# Designing a minibinder for a Mur ligase C-terminal domain-containing protein

The target is a Mur ligase C-terminal domain-containing protein from a Planctomycetota bacterium.

Target sequence: MIDNVEWYEDYAHHPTEIQYTLEGARELYPEAKIWALFQPHQATRFECFLDDFANSFANANEVLVLPIYSVREDEWAFPSDLRQQLVREIRRTNPSTRLIEFDAAIHDLPQWIRPGDVVVSLGAGNNDEIGKQIARTGVIV

Starting binder: HPDDVEITIRAMIKKRGDYYLVVVKLSTSNGGPPLMRMQAAFSEAEARDKMEAAIADILEEFIEALQ

A model of the two together, with the target as the first chain:
Amino acid sequence: MIDNVEWYEDYAHHPTEIQYTLEGARELYPEAKIWALFQPHQATRFECFLDDFANSFANANEVLVLPIYSVREDEWAFPSDLRQQLVREIRRTNPSTRLIEFDAAIHDLPQWIRPGDVVVSLGAGNNDEIGKQIARTGVIV
Amino acid sequence: HPDDVEITIRAMIKKRGDYYLVVVKLSTSNGGPPLMRMQAAFSEAEARDKMEAAIADILEEFIEALQ
């Protein structure tokens, strides 16, 4: 990945899985700045768990929320503010939580992370392409 | 000899009270960035299954990067 930055991929999308992965990362790296790069998966699934997500990220220092991973049923009626609702819930424990677009994660995140930081990429969609593109010199080759 | 690439896979399962943490890391001798997976599991059997899958997945990613 980036020199002296630990970059983990986790295919979690449920609050309990996320919570425990981030607890594990904090135990392995007690003093590191931990970045959670989260791609929500299918609107109907995480909509049911919004309150649970509020506590899932407590062990991360920074939380970045990617666009919802799109599937064909996303072409239906889909609450336009669901991603923003999620961010508001997470901000209850992680006030610096913000939305990030896919290209911004590839191009800007390498400018923000520092040696010794840990990134945990969370999701079962295409979020793992971000780490792959950053590793290929931080930009599209 | 300079074209040789050696890989090391380190895999561990750590019991953490209510869950198991699965960590898999692939390193190369050429100093490229390592590939890493970290996942929670809720039984020893699930942890072993996730470790096996993570090893297979991380190897596949490495081979794809070779072209």
């Amino acid at each position: 990945m980036i020199d002296n930055v630990e970059w983990y991929e986790d295919y979690a999308h449920h609050p309990t899985e996320i919570q425990y992965t981030l607890e594990g990362a904090r135990e392995l790296y007690p003093e590191a700045k931990i970045w959670a790069l989260f791609q929500p998966h299918q609107a109907t699934r995480f909509e049911c768990f919004l309150d649970d997500f509020a506590n899932s990220f407590a062990n991360a220092n920074e939380v970045l929320v990617l666009p919802i991973y799109s599937v064909r049923e996303d072409e239906w009626a889909f609450p336009s503010d669901l991603r923003q609702q999620l961010v508001r819930e997470i901000r209850r424990t992680n006030p610096s939580t913000r939305l990030i677009e896919f290209d911004a994660a590839i191009h800007d995140l390498p400018q923000w992370i520092r040696p010794g930081d840990v990134v945990v990429s969370l999701g079962a969609g295409n979020n793992d392409e971000i780490g792959k593109q950053i590793a290929r010199t931080g930009v599209i080759v | 000899h300079p074209d040789d690439v050696e890989i090391t896979i380190r895999a561990m399962i750590k019991k953490r009270g209510d869950y198991y943490l699965v960590v898999v890391k692939l390193s190369t001798s050429n100093g490229g960035p390592p590939l890493m997976r970290m996942q929670a599991a809720f039984s020893e059997a699930e942890a072993r299954d996730k470790m096996e899958a993570a090893i297979a997945d991380i190897l596949e990613e490495f081979i794809e990067a070779l072209q």

All structures here are computed, and every binding outcome is a prediction drawn from a modeled interface, not a measurement.

## Variant 1

Q: Binder loop residue Asp18 grazes target Tyr20, while Phe42, also in a loop, packs against target Thr16, Glu17 and Tyr20. What happens with phenylalanine in place of Asp18 and leucine in place of Phe42?

A: Predicted affinity holds steady, and the starting binder remains the working design. Phe18 also just brushes Tyr20, and Leu42 keeps only its Tyr20 contact, suggesting some tolerance here.

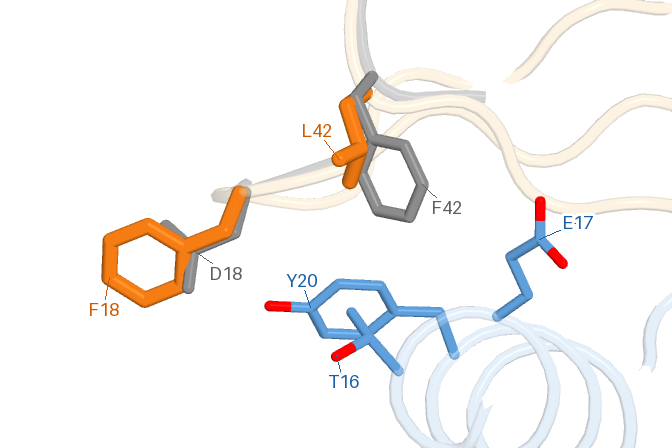
Phe42 to leucine and Asp18 to phenylalanine near target Thr16, Glu17 and Tyr20, with old side chains gray, new ones orange and target residues blue. Each close-up shows one of several predicted models, with close polar atoms joined by dashes; some don't hold up in repeat predictions, and the text doesn't count them.

## Variant 2

Q: On the binder's third strand, Met38 contacts target Tyr8, Thr21 and Ala25 and pairs its backbone with Glu9; Gln39 touches target Asp10. What about glutamate in place of Met38 and proline in place of Gln39?

A: The predicted loss is large, and both are dropped. No reliable binding pose emerges. Glutamate may bury a charge and proline may distort the strand, but their effects cannot be separated.

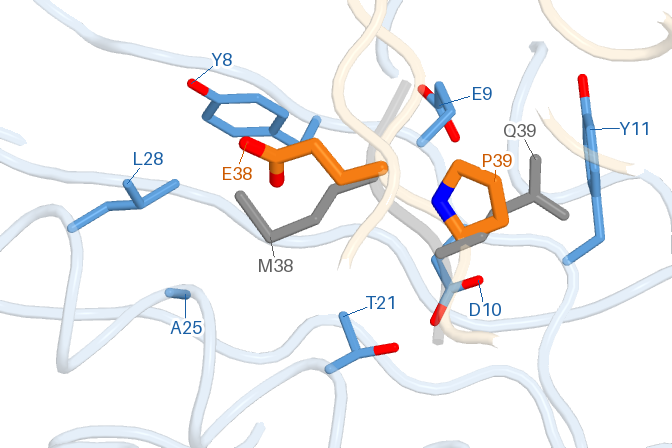
Met38 to glutamate and Gln39 to proline, overlaid on the earlier pose, with target Tyr8, Glu9, Asp10, Thr21 and Ala25.

## Variant 3

Q: Tyr19, on the binder's second strand, rests against target Tyr20 and hydrogen-bonds to the Gly24 backbone. How does phenylalanine in place of Tyr19 fare?

A: It ranks about level, so tyrosine stays. Phe19 gives up the hydrogen bond but packs against Tyr20 and Glu23. The ring probably matters more than the hydroxyl.

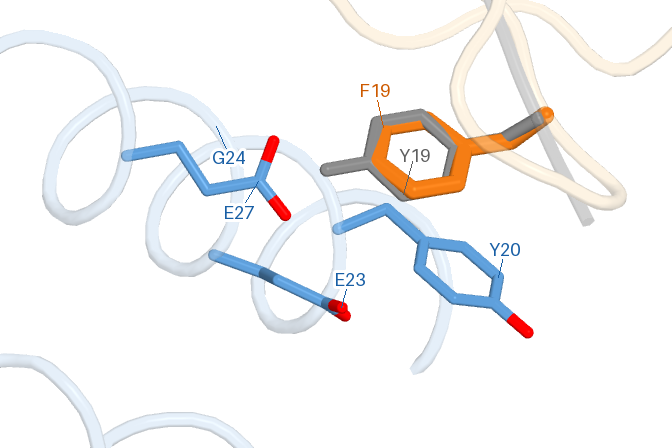
Tyr19 to phenylalanine, with target Tyr20, Glu23, Gly24 and Glu27.

## Variant 4

Q: Met36, on the binder's third strand, lies along target Glu6, Trp7 and Tyr8, pairing its backbone with Glu9. What does glutamine in place of Met36 do?

A: Computed binding goes up, and this becomes the working design. Gln36 keeps the pairing and Tyr8 packing while hydrogen-bonding to Glu6 and Tyr8. Its amide seems to suit these polar groups enough to offset losing the binder's Lys25 salt bridge to target Glu6 and its Pro33 contact with target Met1.

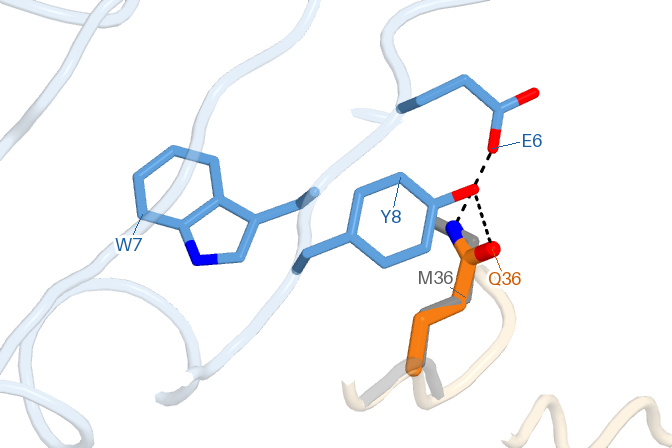
Met36 to glutamine, with target Glu6, Trp7 and Tyr8.

## Variant 5

Q: Binder Arg37, on the third strand, touches target Glu9 and hydrogen-bonds to Tyr11; helix residue Glu61 meets target Lys132. What follows from tryptophan in place of Arg37 and lysine in place of Glu61?

A: This is expected to be a much weaker binder and is discarded. Trp37 packs against Glu9 and Tyr11 without the hydrogen bond. Lys61 bonds to Tyr11 and forms a salt bridge with target Asp128, while binder Glu64 forms one with Lys132. These additions may not make up for arginine, though either mutation could be responsible.

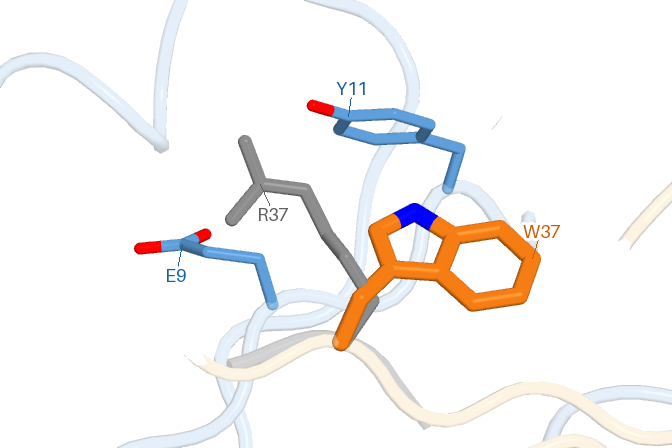
Arg37 to tryptophan, with target Glu9 and Tyr11.

## Variant 6

Q: Ala40, on the binder's third strand, sits against target Tyr20, its backbone hydrogen-bonded to Thr21. What is the effect of asparagine in place of Ala40?

A: Predicted affinity decreases sharply, so alanine stays. Asn40 hydrogen-bonds to Thr21 and the Glu17 backbone, but binder Arg37, Gln39 and Phe42 all lose contacts. The larger side chain likely crowds a close fit against the target's helix.

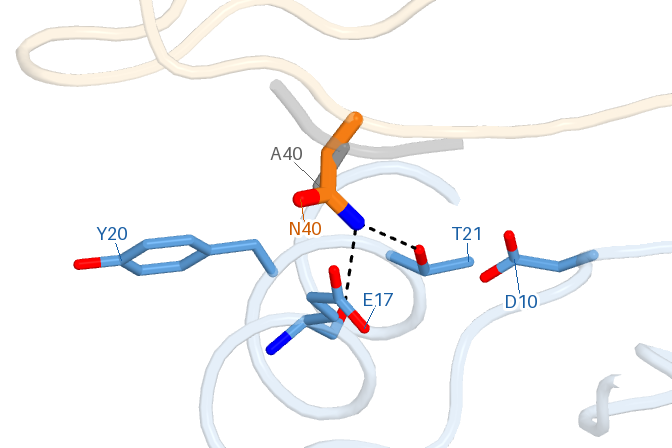
Ala40 to asparagine, with target Asp10, Glu17, Tyr20 and Thr21.

## Variant 7

Q: Lys14, on the binder's first strand, now only skims target Leu28, and binder Gln39 touches target Asp10. What about tyrosine in place of Lys14 and histidine in place of Gln39?

A: The pair brings a predicted gain and joins the working design. Tyr14 packs against hydrophobic Leu28, while His39 hydrogen-bonds to Asp10 and also touches Tyr11. Either or both could account for the improvement.

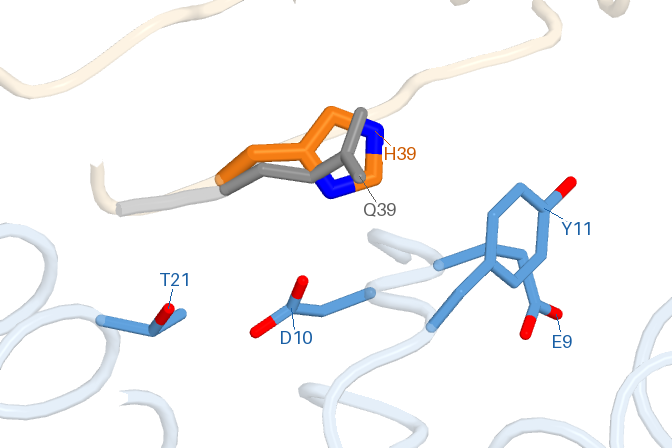
Gln39 to histidine, with target Glu9, Asp10, Tyr11 and Thr21.

## Variant 8

Q: Neither binder Asp18 nor second-strand Ser27 has a lasting target contact in the working design. What comes of lysine in place of Asp18 and threonine in place of Ser27?

A: Computed binding is essentially unchanged, and neither is kept. Lys18 grazes target Tyr20 and Thr27 finds no partner, so the interface gains little.

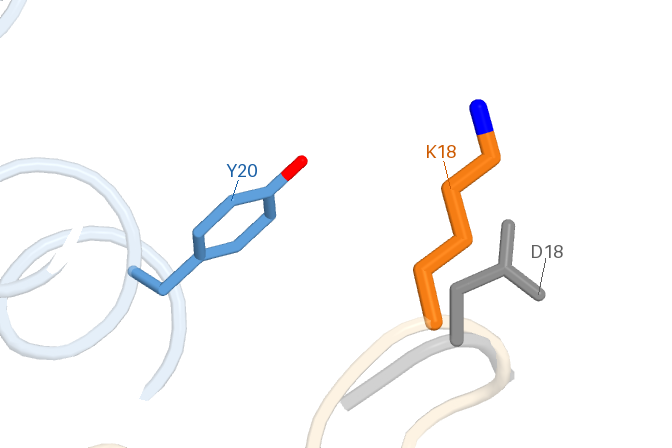
Asp18 to lysine, with target Tyr20.

## Variant 9

Q: Binder Arg37 still contacts target Glu9 and hydrogen-bonds to Tyr11. How does tyrosine in place of Arg37 compare?

A: It ranks lower, and arginine remains. Tyr37 touches Glu9 but loses the Tyr11 bond, and nearby contacts shift, with binder Gln36 losing its bond to target Tyr8. Arginine's hydrogen bond and its positive charge beside Glu9 probably both help.

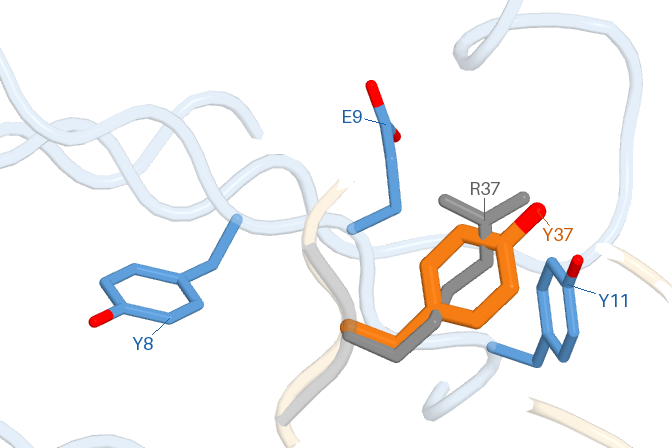
Arg37 to tyrosine, with target Tyr8, Glu9 and Tyr11.

## Variant 10

Q: Binder loop residues Gly17 and Asp18 and helix residue Ile58 make no consistent target contact. What happens with proline in place of Gly17, lysine in place of Asp18 and valine in place of Ile58?

A: Predicted affinity increases, and all three enter the working design. Lys18 packs against target Tyr20, and binder Arg16 against target Glu27, while Pro17 and Val58 have no steady contacts. Lys18 brought no gain in variant 8, so proline may help by stiffening the loop, but that is not tested alone.

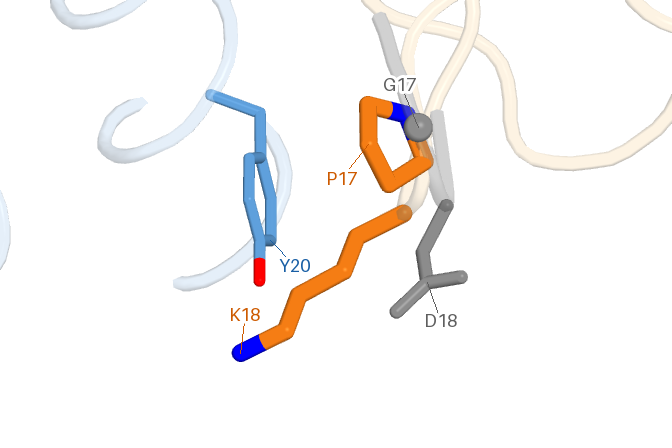
Asp18 to lysine and Gly17 to proline, with target Tyr20.

## Variant 11

Q: Binder loop residue Pro33 now touches target Ala135 and Val141, and Ala40 still meets target Tyr20 and Thr21. What about asparagine in place of Pro33 and leucine in place of Ala40?

A: Computed binding goes down steeply, and both are set aside. Asn33 contacts target Ile2 instead. Leu40 touches Glu17 and Tyr20 but loses the Thr21 bond, and binder Tyr19 loses target Glu23 and Gly24. Crowding at position 40 would fit variant 6, although Asn33 may contribute.

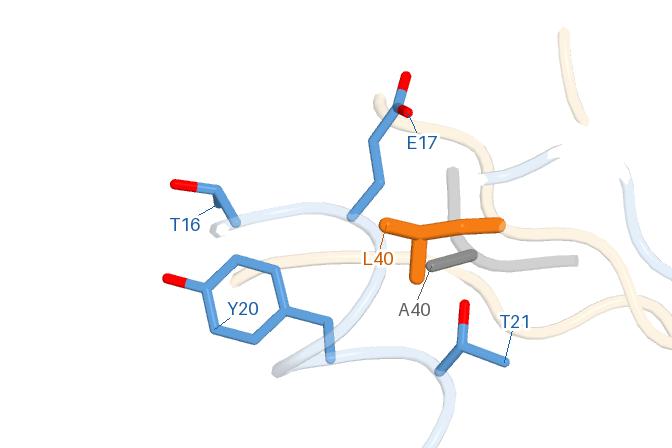
Ala40 to leucine, with target Thr16, Glu17, Tyr20 and Thr21.

## Variant 12

Q: In the updated working design, binder Arg37 has the same target partners, Glu9 and Tyr11. What does tyrosine in place of Arg37 do here?

A: The result is again a predicted loss, so arginine stays. Tyr37 packs against both partners, but the Tyr11 hydrogen bond and binder Gln36's bond to target Tyr8 disappear. Ring packing seems a poor substitute for these polar contacts.

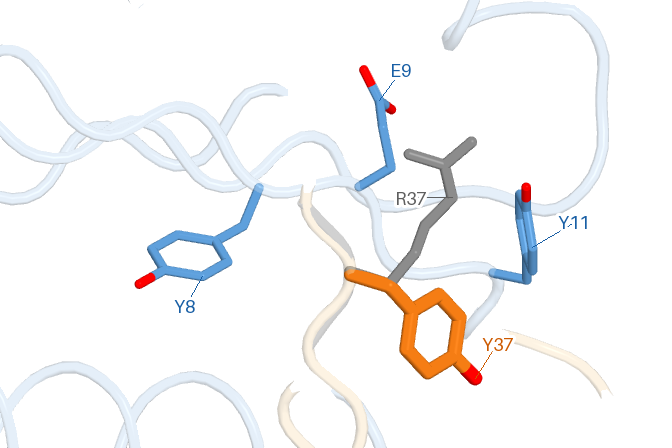
Arg37 to tyrosine, with target Tyr8, Glu9 and Tyr11.

## Variant 13

Q: Binder Gln36 hydrogen-bonds to target Glu6 and Tyr8, His39 bonds to target Asp10, and Phe42 covers target Thr16, Glu17 and Tyr20. What follows from tyrosine in place of Gln36, leucine in place of His39 and valine in place of Phe42?

A: The variant ranks far lower and is dropped. Tyr36 and Leu39 still pack but lose those hydrogen bonds, Val42 reaches only Tyr20, and binder Ala40 loses its bond to target Thr21. Together these losses probably outweigh binder Lys25's new contacts with Glu6 and Tyr8.

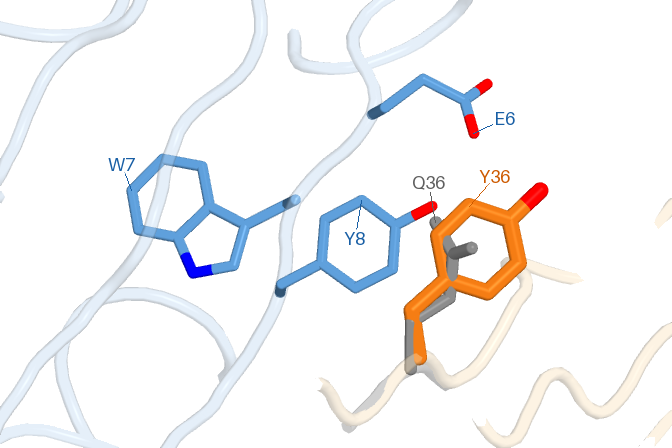
Gln36 to tyrosine, with target Glu6, Trp7 and Tyr8.

## Variant 14

Q: Binder Lys18 lies against target Tyr20. How does arginine in place of Lys18 fare?

A: Predicted affinity is about the same, and lysine is retained. Arg18 adds a hydrogen bond to Tyr20, which may be worth little if water competes for it.

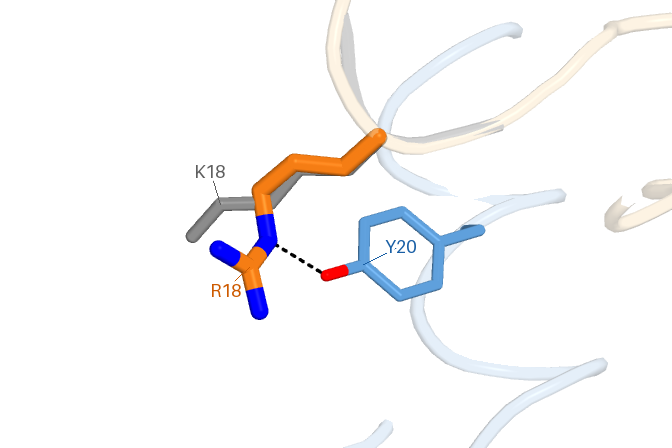
Lys18 to arginine, with target Tyr20.

## Variant 15

Q: Binder His39 engages target Asp10 and Tyr11, Phe42 covers target Thr16, Glu17 and Tyr20, and Glu61 touches target Lys132. What about isoleucine in place of His39, methionine in place of Phe42 and arginine in place of Glu61?

A: A weaker binder is expected, and none is kept. Met42 preserves its position's contacts, but Ile39 loses the Asp10 hydrogen bond and Tyr11 packing, and Arg61 puts a positive charge beside Lys132. Either of the latter changes is a plausible cause.

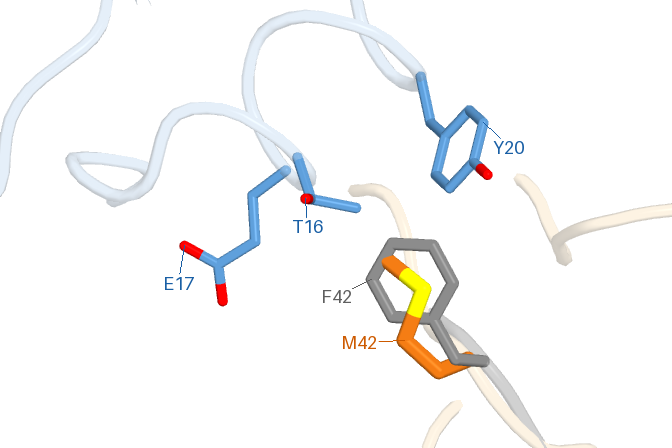
Phe42 to methionine, with target Thr16, Glu17 and Tyr20.

## Variant 16

Q: Binder Met38 nestles among target Tyr8, Thr21 and Ala25. What is the effect of phenylalanine in place of Met38?

A: Computed binding goes down, so methionine stays. Phe38 additionally reaches target Leu28 and Val120, yet binder Tyr19 loses packing against target Glu23 and Gly24. The rigid ring may wedge the surfaces apart where flexible methionine fits.

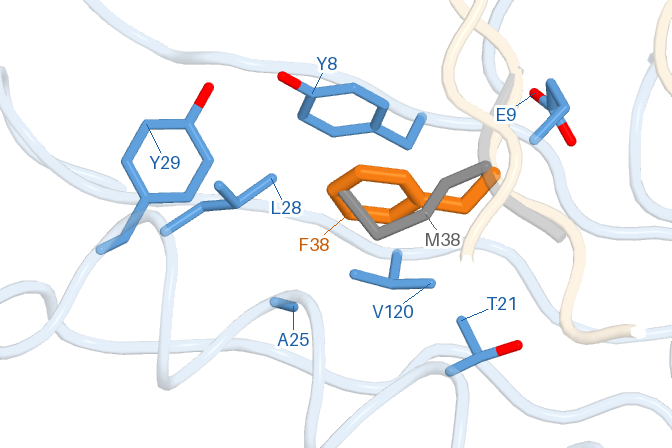
Met38 to phenylalanine, with target Tyr8, Thr21, Ala25, Leu28 and Val120.

## Variant 17

Q: Ile9, on the binder's first strand, has no regular target contact, and helix residue Glu64 just brushes target Lys132. What comes of valine in place of Ile9 and alanine in place of Glu64?

A: The ranking hardly moves, and the working design stands. Neither new residue holds a target contact, so these positions appear peripheral.

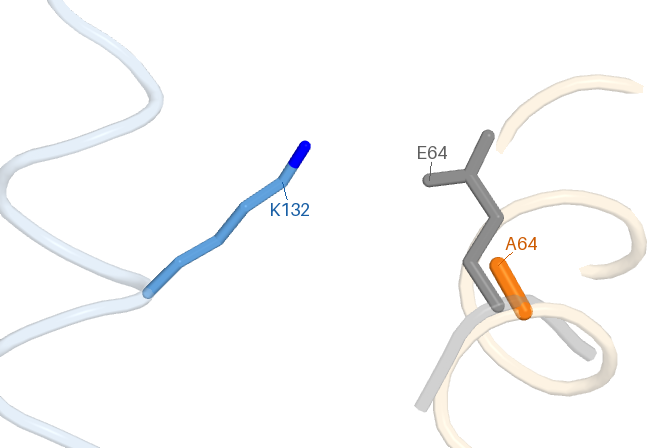
Glu64 to alanine, with target Lys132.

## Variant 18

Q: Binder Lys18 touches target Tyr20, Pro33 meets target Ala135 and Val141, and Met38 packs among target Tyr8, Thr21 and Ala25. What happens with valine in place of Lys18, leucine in place of Pro33 and asparagine in place of Met38?

A: There is a large predicted loss, and the mutations are discarded. The binder has no dependable pose. As in variant 2, a polar residue replaces Met38, making that a likely but unproven cause.

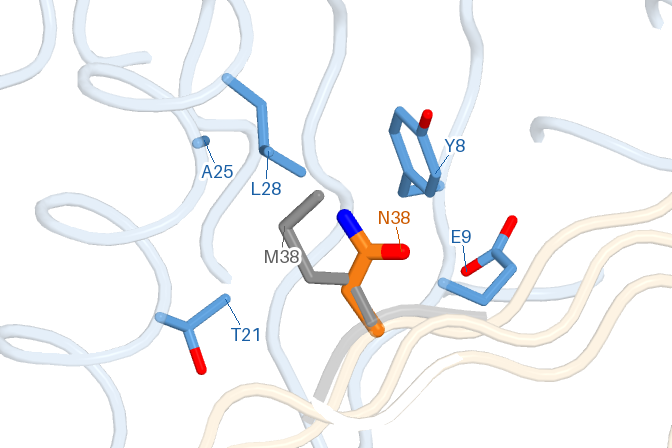
Met38 to asparagine, overlaid on the earlier pose, with target Tyr8, Glu9, Thr21, Ala25 and Leu28.

## The resulting design

Variant 10 is the best overall, carrying Tyr14, Pro17, Lys18, Gln36, His39 and Val58. It is expected to be a far stronger binder than the starting design, and its interface is modeled with confidence.

Final binder: HPDDVEITIRAMIYKRPKYYLVVVKLSTSNGGPPLQRMHAAFSEAEARDKMEAAIADVLEEFIEALQ

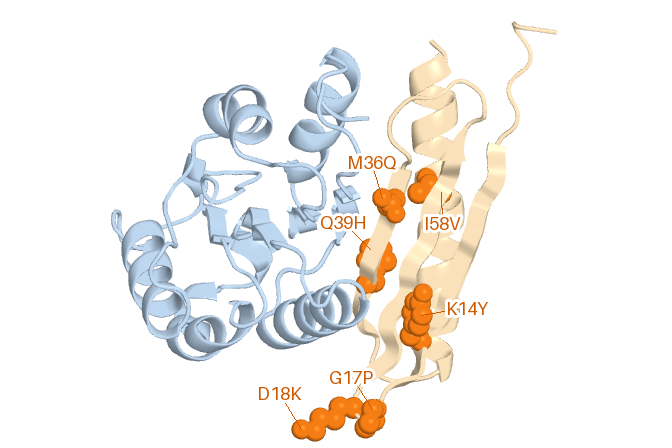
The final complex, with the target pale blue, the binder pale orange and side chains that differ from the start as orange spheres.

## What this target wants

The predictions favor a binder strand that pairs with target Glu9 and matches each side chain to its surroundings. Along it, they favor glutamine at 36 for target Glu6 and Tyr8, arginine at 37 for Glu9 and Tyr11, flexible, nonpolar methionine at 38, and small alanine at 40 against the helix. Histidine at 39, bonding to Asp10, and tyrosine at 14, covering Leu28, are supported as a pair.

Around this core, an aromatic ring at binder position 19 and a sizable hydrophobic residue at 42 pack against target Tyr20. Binder Arg16 and Lys50 form salt bridges with target Glu27 and Glu17, though neither is tested by mutation.

The predictions argue against aromatic rings at 37 or 38 and larger residues at 40. Less certainly, since other mutations came along, they disfavor polar residues at 38, proline or aliphatic residues at 39, and positive charge at 61. Added contacts can still bring a predicted loss when neighboring ones are disturbed.